# Fitting a minibinder to a Mediator KIX domain

The binder covers a largely helical surface, with a hydrophobic middle and charged edges, on a Mediator complex subunit 15 KIX domain-containing protein from Filarioidea.

Target sequence: MFPWRQELSRERRLFILQRIRLILISGRCSWAQAIPSIDLHASLVAAERRAYDHARTFDSYVCLIFTFASHEARRRLQLQQRQQQMQEREVRGELSSDVSENAQL

Starting 71-residue minibinder: SFEFFEEALESGKSSGNAEMVIDALVKRQDDLEKLKEALEKIKKKYAKKKGSPKVLKIINAALEFVDIVTQ

In silico complex, binder last:
Amino acid sequence: MFPWRQELSRERRLFILQRIRLILISGRCSWAQAIPSIDLHASLVAAERRAYDHARTFDSYVCLIFTFASHEARRRLQLQQRQQQMQEREVRGELSSDVSENAQL
Amino acid sequence: SFEFFEEALESGKSSGNAEMVIDALVKRQDDLEKLKEALEKIKKKYAKKKGSPKVLKIINAALEFVDIVTQ
């Protein structure tokens, strides 16, 4: 067991996660709420548990938490952008097909 | 204020740096753009300093997160 864990209570671990979660679902990340969340709470708990188990120091634990939070934030932004692009291509494809058939007459 | 946060990071020893970043995150989540500016200023200062890789590592991780969520 790494010594820094004895100084980090379960309540403080949960509080850190709650703040990260609030940032991810509020403010500028509100765009992520338009895309179904893949159990954000469970993902954050699993990532925090992994960081808690593997970090040798509190500094490393904090770095791992921010690294995961960034990965999750970026994944959600990319999913939103991909959904928007797919919707745009679907609309253009349908319109283009209809126009092409009519233009020859 | 963000000046206090910057002074705490600069004066903090290696054992306290992550705690200061977490405390700032907890206190300043509703003002993330000012937090980003503060972290960027500290990053530039510590990028010139020799032997501060732990502080830069934590700051860079926090800045990446803040940068994404403020887009």

Every structure and effect here is a computed prediction, with nothing measured in a laboratory. Each candidate modifies the running best, and only improvements carry forward. Mutated residues belong to the binder, and their contact partners to the target.

## Helix 4 and helix 2

What happens on changing phenylalanine 65 to tyrosine, isoleucine 68 to serine and valine 69 to phenylalanine, where the originals cover Ile23, Phe66, Ala73 and their neighbours? This is expected to reduce affinity sharply. No reliable binding mode emerges, perhaps because hydroxyls and extra bulk suit this greasy patch poorly.

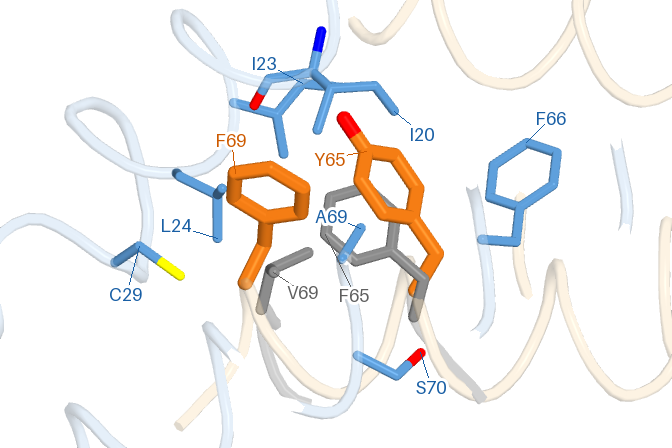
Phenylalanine 65 to tyrosine and valine 69 to phenylalanine on the earlier pose, with old side chains gray, new ones orange and target residues, including Ile23 and Phe66, blue. These views use one predicted model apiece and draw its polar contacts as dashes; the text follows the consensus of the predictions, so the two can differ.

How about serine 14 to lysine and isoleucine 58 to leucine, both beside Asp59, with isoleucine 68 to valine, against Ser70, Ala73 and Arg74? A large reduction in affinity is expected. The binder's placement becomes uncertain, leaving the cause open.

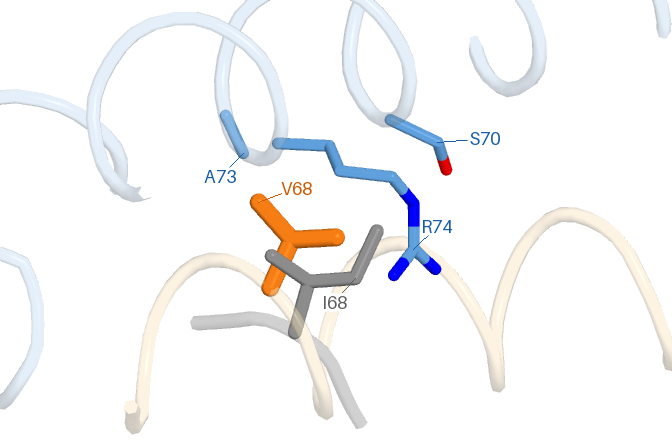
Isoleucine 68 to valine, overlaid near target Ser70, Ala73 and Arg74.

Binder Ser14 grazes Asp59, Asp23 pairs with Arg12, and Leu25 rests on Ile23 and Phe66. What follows from serine 14 to aspartate, aspartate 23 to glutamate and leucine 25 to lysine? They are expected to reduce affinity greatly. No dependable complex forms, possibly because burying lysine's charge is costly.

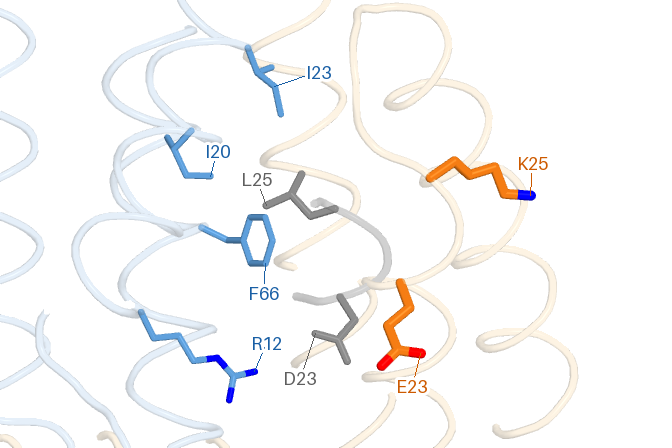
Leucine 25 to lysine and aspartate 23 to glutamate, overlaid near target Arg12, Ile23 and Phe66.

What of glycine 12 to proline and serine 52 to alanine, both without steady contacts, plus glutamate 64 to proline, at a salt bridge with Arg74? Expected affinity is much reduced. Placement is unreliable, and proline may distort helix 4.

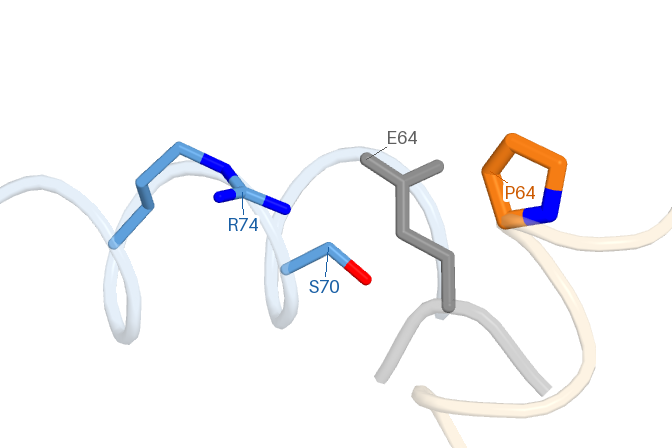
Glutamate 64 to proline, overlaid near target Ser70 and Arg74.

## Around target Phe66 and Arg19

Binder Ala24 has no steady partner, Lys54 grazes Asp59, and Ala62 meets Phe66. How do alanine 24 to valine, lysine 54 to isoleucine and alanine 62 to isoleucine fare? They are expected to enhance affinity, making this the running best. Binder Ile54 settles against Asp59 and Ile62 against Phe66; larger hydrophobic side chains may fit more closely, though no mutation is isolated.

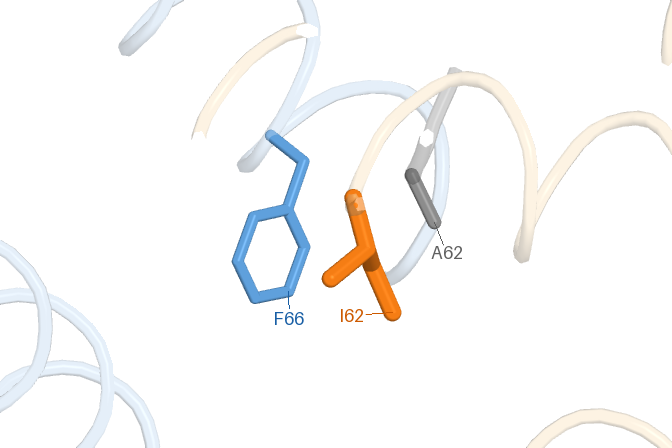
Alanine 62 to isoleucine beside target Phe66.

Binder Gln29 hydrogen-bonds to Arg19, Leu35 touches Ile23, and Leu9 lacks a partner. What comes of leucine 9 to lysine, glutamine 29 to glutamate and leucine 35 to lysine? The trio is expected to reduce affinity steeply. No clear pose remains; charge beside Ile23 may outweigh any attraction to Arg19.

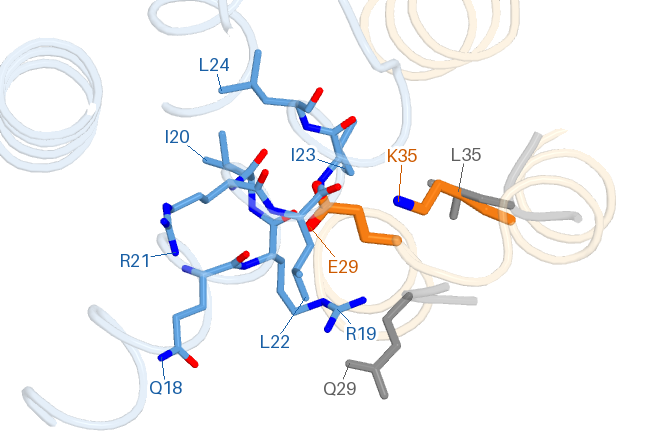
Glutamine 29 to glutamate and leucine 35 to lysine, overlaid near target Arg19 and Ile23.

And glutamine 29 to lysine, isoleucine 58 to leucine and glutamate 64 to lysine, whose partners include Arg19, Asp59 and Arg74 respectively? Strongly reduced affinity is expected. Binder Lys29 trades Arg19 for a backbone hydrogen bond with Ser26, the salt bridge disappears, and binder Val26 and Leu32 lose packing. Repulsion from Arg19 may contribute.

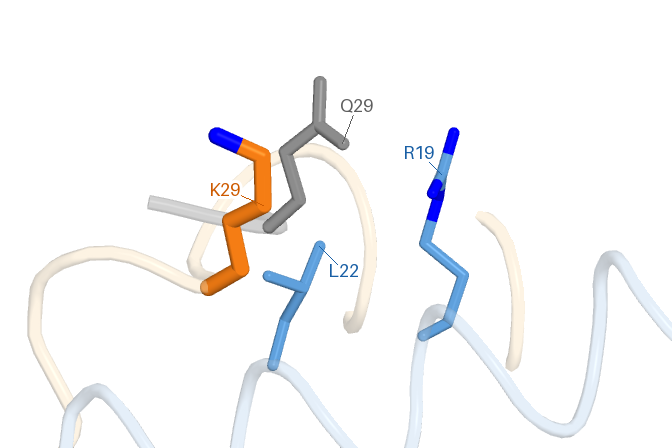
Glutamine 29 to lysine near target Arg19 and Leu22.

What if glutamate 64 to lysine instead accompanies serine 15 to threonine, which grazes Asp59, and arginine 28 to tyrosine, without steady contacts? This candidate is expected to enhance affinity and becomes the running best. Binder Lys64 only brushes Ser70 and Arg74, and the others hold no partner, so contacts do not explain the gain. The salt bridge appears dispensable.

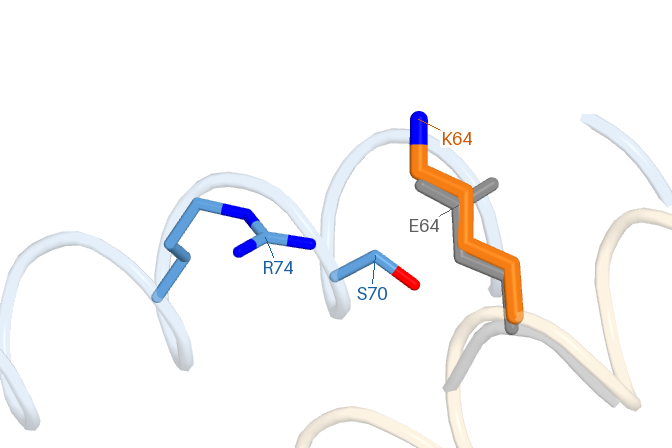
Glutamate 64 to lysine near target Ser70 and Arg74.

How does glutamine 29 to lysine, at Arg19 and Leu22, fare with phenylalanine 2 to tyrosine and methionine 20 to lysine, both off the interface? The set is expected to reduce affinity severely. No convincing pose appears, again consistent with lysine suiting Arg19 poorly.

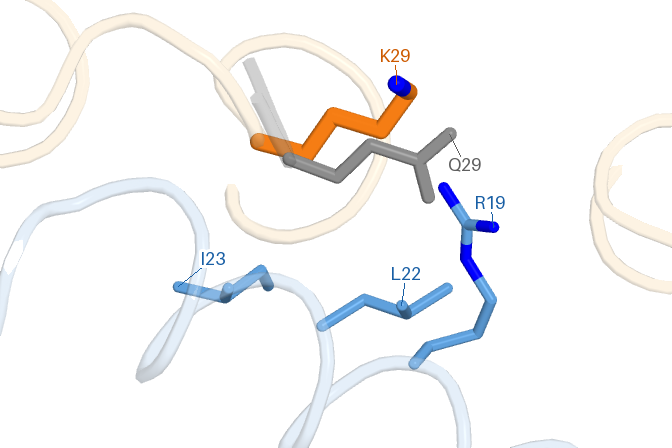
Glutamine 29 to lysine with target Arg19, Leu22 and Ile23.

## Around target Asp59 and Ile23

Binder Glu19 touches Phe58, Ile58 meets Asp59 and Cys63, and Gln71 skims Ser30 and Leu77. What do glutamate 19 to glutamine, isoleucine 58 to tyrosine and glutamine 71 to glutamate do? They are expected to reduce affinity greatly. The arrangement is uncertain; tyrosine may be too bulky here.

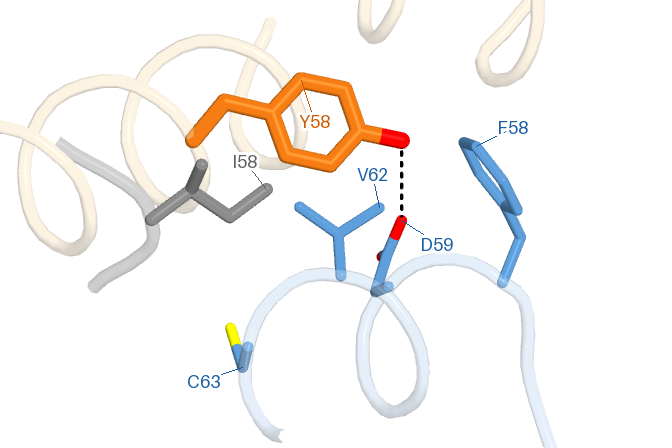
Isoleucine 58 to tyrosine near target Asp59, Val62 and Cys63.

What about asparagine 17 to tyrosine and glutamine 29 to valine, at hydrogen bonds with Asp59 and Arg19, alongside isoleucine 62 to tryptophan, on Phe66? Expected affinity is sharply reduced. The binder finds no trustworthy position, plausibly because polar anchors vanish while tryptophan crowds the middle.

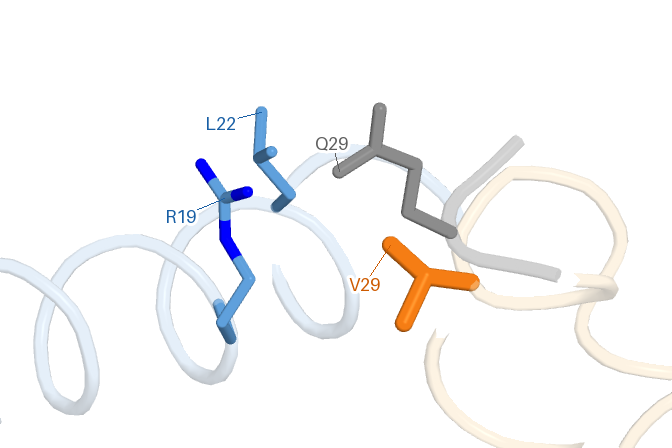
Glutamine 29 to valine, overlaid near target Arg19 and Leu22.

Binder Leu25 and Leu35 share Ile23, while Ile54 meets Asp59. Where do leucine 25 to glutamate, leucine 35 to valine and isoleucine 54 to asparagine lead? A major reduction in affinity is expected, with no settled pose. Both charges have now fared poorly at position 25, suggesting a need for hydrophobicity.

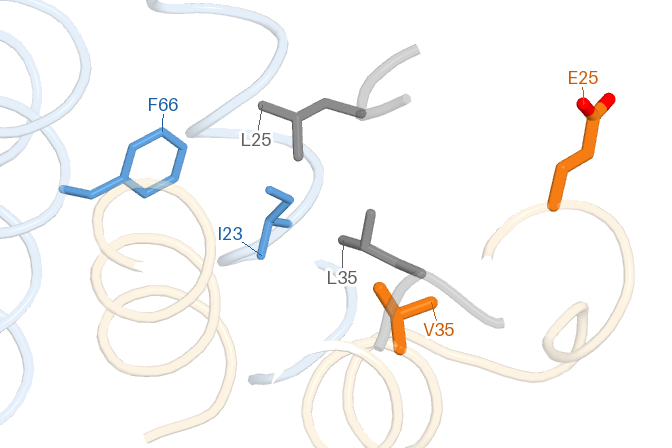
Leucine 25 to glutamate and leucine 35 to valine, overlaid near target Ile23 and Phe66.

## Around target Ser26 and Cys63

Binder Asp30 brushes Ser26, Ile68 covers Ser70, Ala73 and Arg74, and Val69 meets Leu24. What results from aspartate 30 to glutamate, isoleucine 68 to glutamate and valine 69 to leucine? These are expected to reduce affinity heavily. Placement is doubtful; position 68 may need nonpolar bulk more than a charge complementing Arg74.

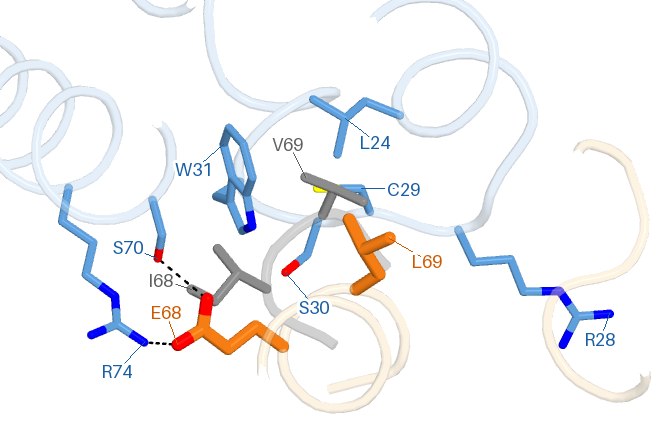
Valine 69 to leucine and isoleucine 68 to glutamate near target Leu24 and Arg74.

How about leucine 32 to threonine, on Ile23 and Ser26, with alanine 61 to asparagine and glutamine 71 to tyrosine, where contacts are light? Much reduced affinity is expected. Binder Thr32 hydrogen-bonds to Ser26, and Asn61 to Thr67 and the Cys63 backbone, but binder Phe65 loses its backbone bond with Ser70. New hydrogen bonds may not repay lost packing and displaced water.

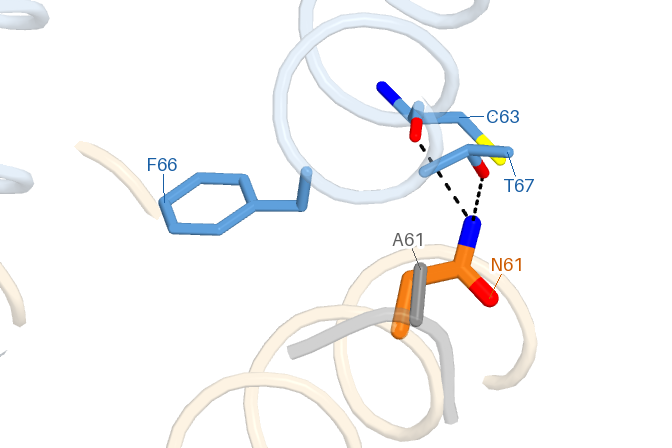
Alanine 61 to asparagine near target Cys63, Phe66 and Thr67.

What follows leucine 32 to phenylalanine, isoleucine 58 to lysine and isoleucine 62 to threonine, whose partners include Ile23, Cys63 and Phe66 respectively? The candidate is expected to reduce affinity steeply. The binder shifts: its Phe32 meets Ile23 and Gly27 while Lys58 and Thr62 disengage, suggesting that helix 4 relies on hydrophobic support.

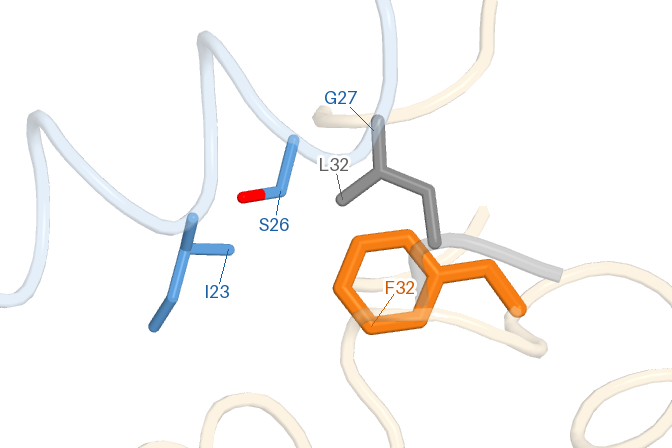
Leucine 32 to phenylalanine near target Ile23, Ser26 and Gly27.

Binder Ala18 nestles against Phe58, Asp59 and Val62, Ala61 skims the Cys63 area, and Val66 grazes Ile23. What of alanine 18 to methionine, alanine 61 to glutamate and valine 66 to histidine? Expected affinity is greatly reduced. The binder sits differently, its Glu61 bonding to Ser60 and the Arg56 backbone; methionine may not fit alanine's niche.

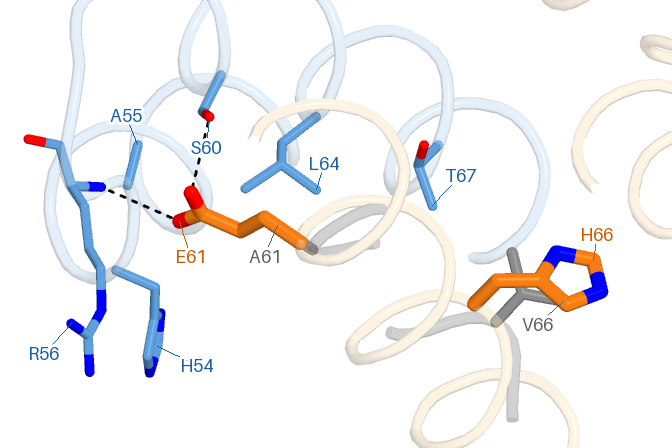
Alanine 61 to glutamate and valine 66 to histidine near target Arg56, Ser60 and Thr67, with the old binder laid onto the new pose.

## The end of helix 4

How do asparagine 17 to lysine, at Asp59, isoleucine 62 to valine, on Phe66, and phenylalanine 65 to tryptophan, in the hydrophobic middle, fare? They are expected to reduce affinity, though less drastically. Binder Val62 and Trp65 keep most contacts, but the pose shifts, Lys17 lacks the hydrogen bond and binder Leu32 loses its packing, which may explain the decline.

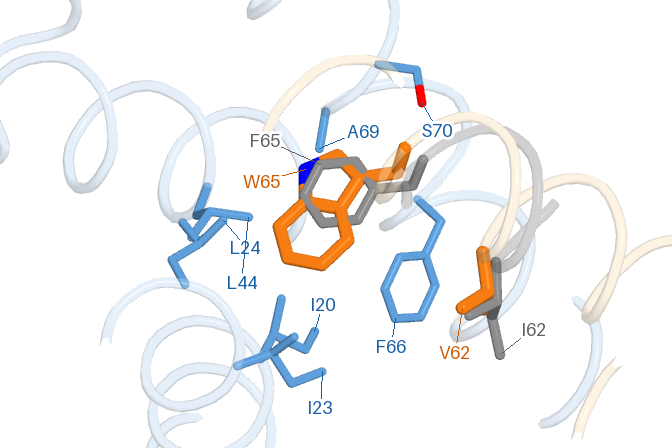
Phenylalanine 65 to tryptophan and isoleucine 62 to valine near target Ile23, Leu24 and Phe66.

What about isoleucine 58 to leucine, isoleucine 68 to valine and valine 69 to isoleucine, whose partners include Asp59, Ser70 and Leu24 respectively? A large reduction in affinity is expected. Binder Leu58 trades Asp59 for Val62, Val68 loses Ser70, and Ile69 gains Ile23 as binder Leu32 loses it. Shape seems to matter even when chemistry is conserved.

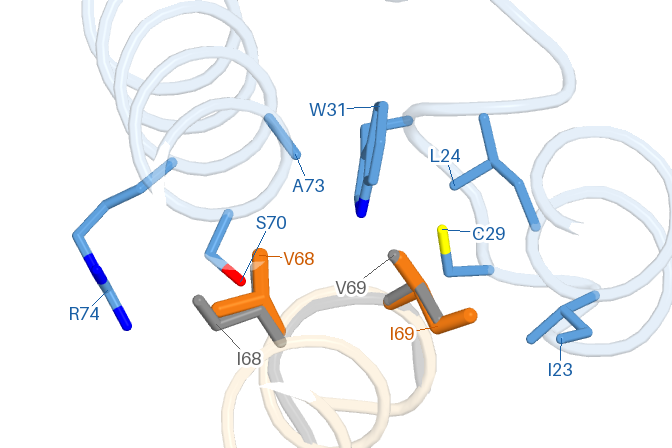
Valine 69 to isoleucine and isoleucine 68 to valine near target Leu24, Ser70 and Ala73.

What if valine 69 to isoleucine, on Leu24, comes with threonine 15 to lysine, without a partner, and threonine 70 to leucine, grazing Gly27? This is expected to reduce affinity. Binder Ile69 adds Ile23, Cys29 and Trp31, but packing on target Ser26 and Ser70 diminishes, perhaps because extra bulk displaces neighbours.

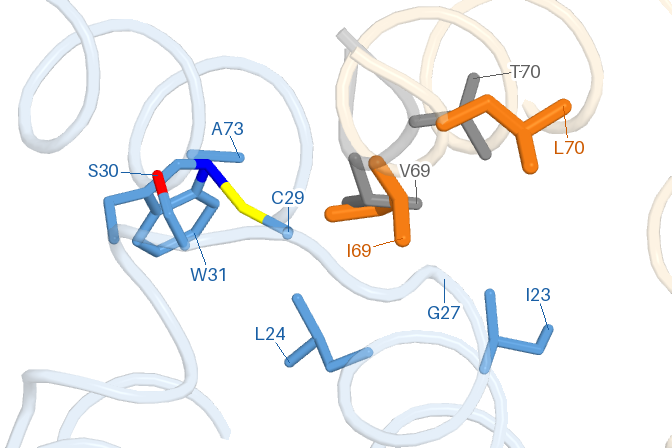
Valine 69 to isoleucine and threonine 70 to leucine near target Leu24, Gly27 and Trp31.

## The whole interface

The overall best combines alanine 24 to valine, lysine 54 to isoleucine and alanine 62 to isoleucine with serine 15 to threonine, arginine 28 to tyrosine and glutamate 64 to lysine. Together they are expected to enhance affinity greatly over the start.

Final sequence: SFEFFEEALESGKSTGNAEMVIDVLVKYQDDLEKLKEALEKIKKKYAKKKGSPIVLKIINAILKFVDIVTQ

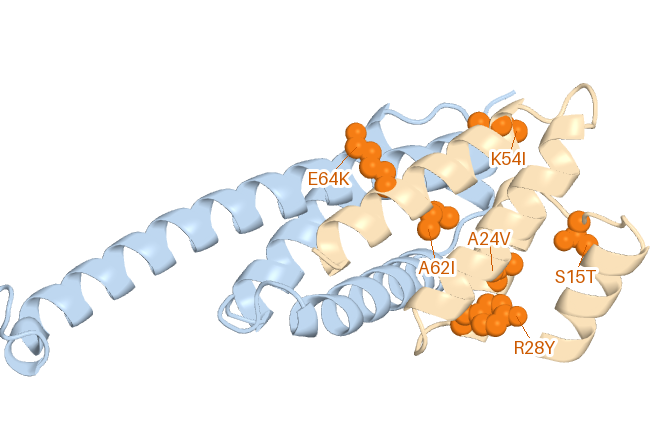
The final complex, with the target pale blue, the binder pale orange and mutated side chains as orange spheres.

The predictions favor a closely fitted hydrophobic face. Binder Phe65 sits among target Ile20, Ile23, Leu24 and Phe66, while binder leucines 25, 32 and 35 surround Ile23. Branched side chains line helix 4: isoleucine at 54, 58, 62 and 68, and valine at 69. At the edges, they favor a small binder Ala18 and neutral amides, Asn17 and Gln29, bonding to target Asp59 and Arg19.

Because mutations come in groups, the cautions are inferences: avoid charge on the hydrophobic face, lysine facing Arg19, proline in helix 4, and extra bulk or altered branching at snug positions.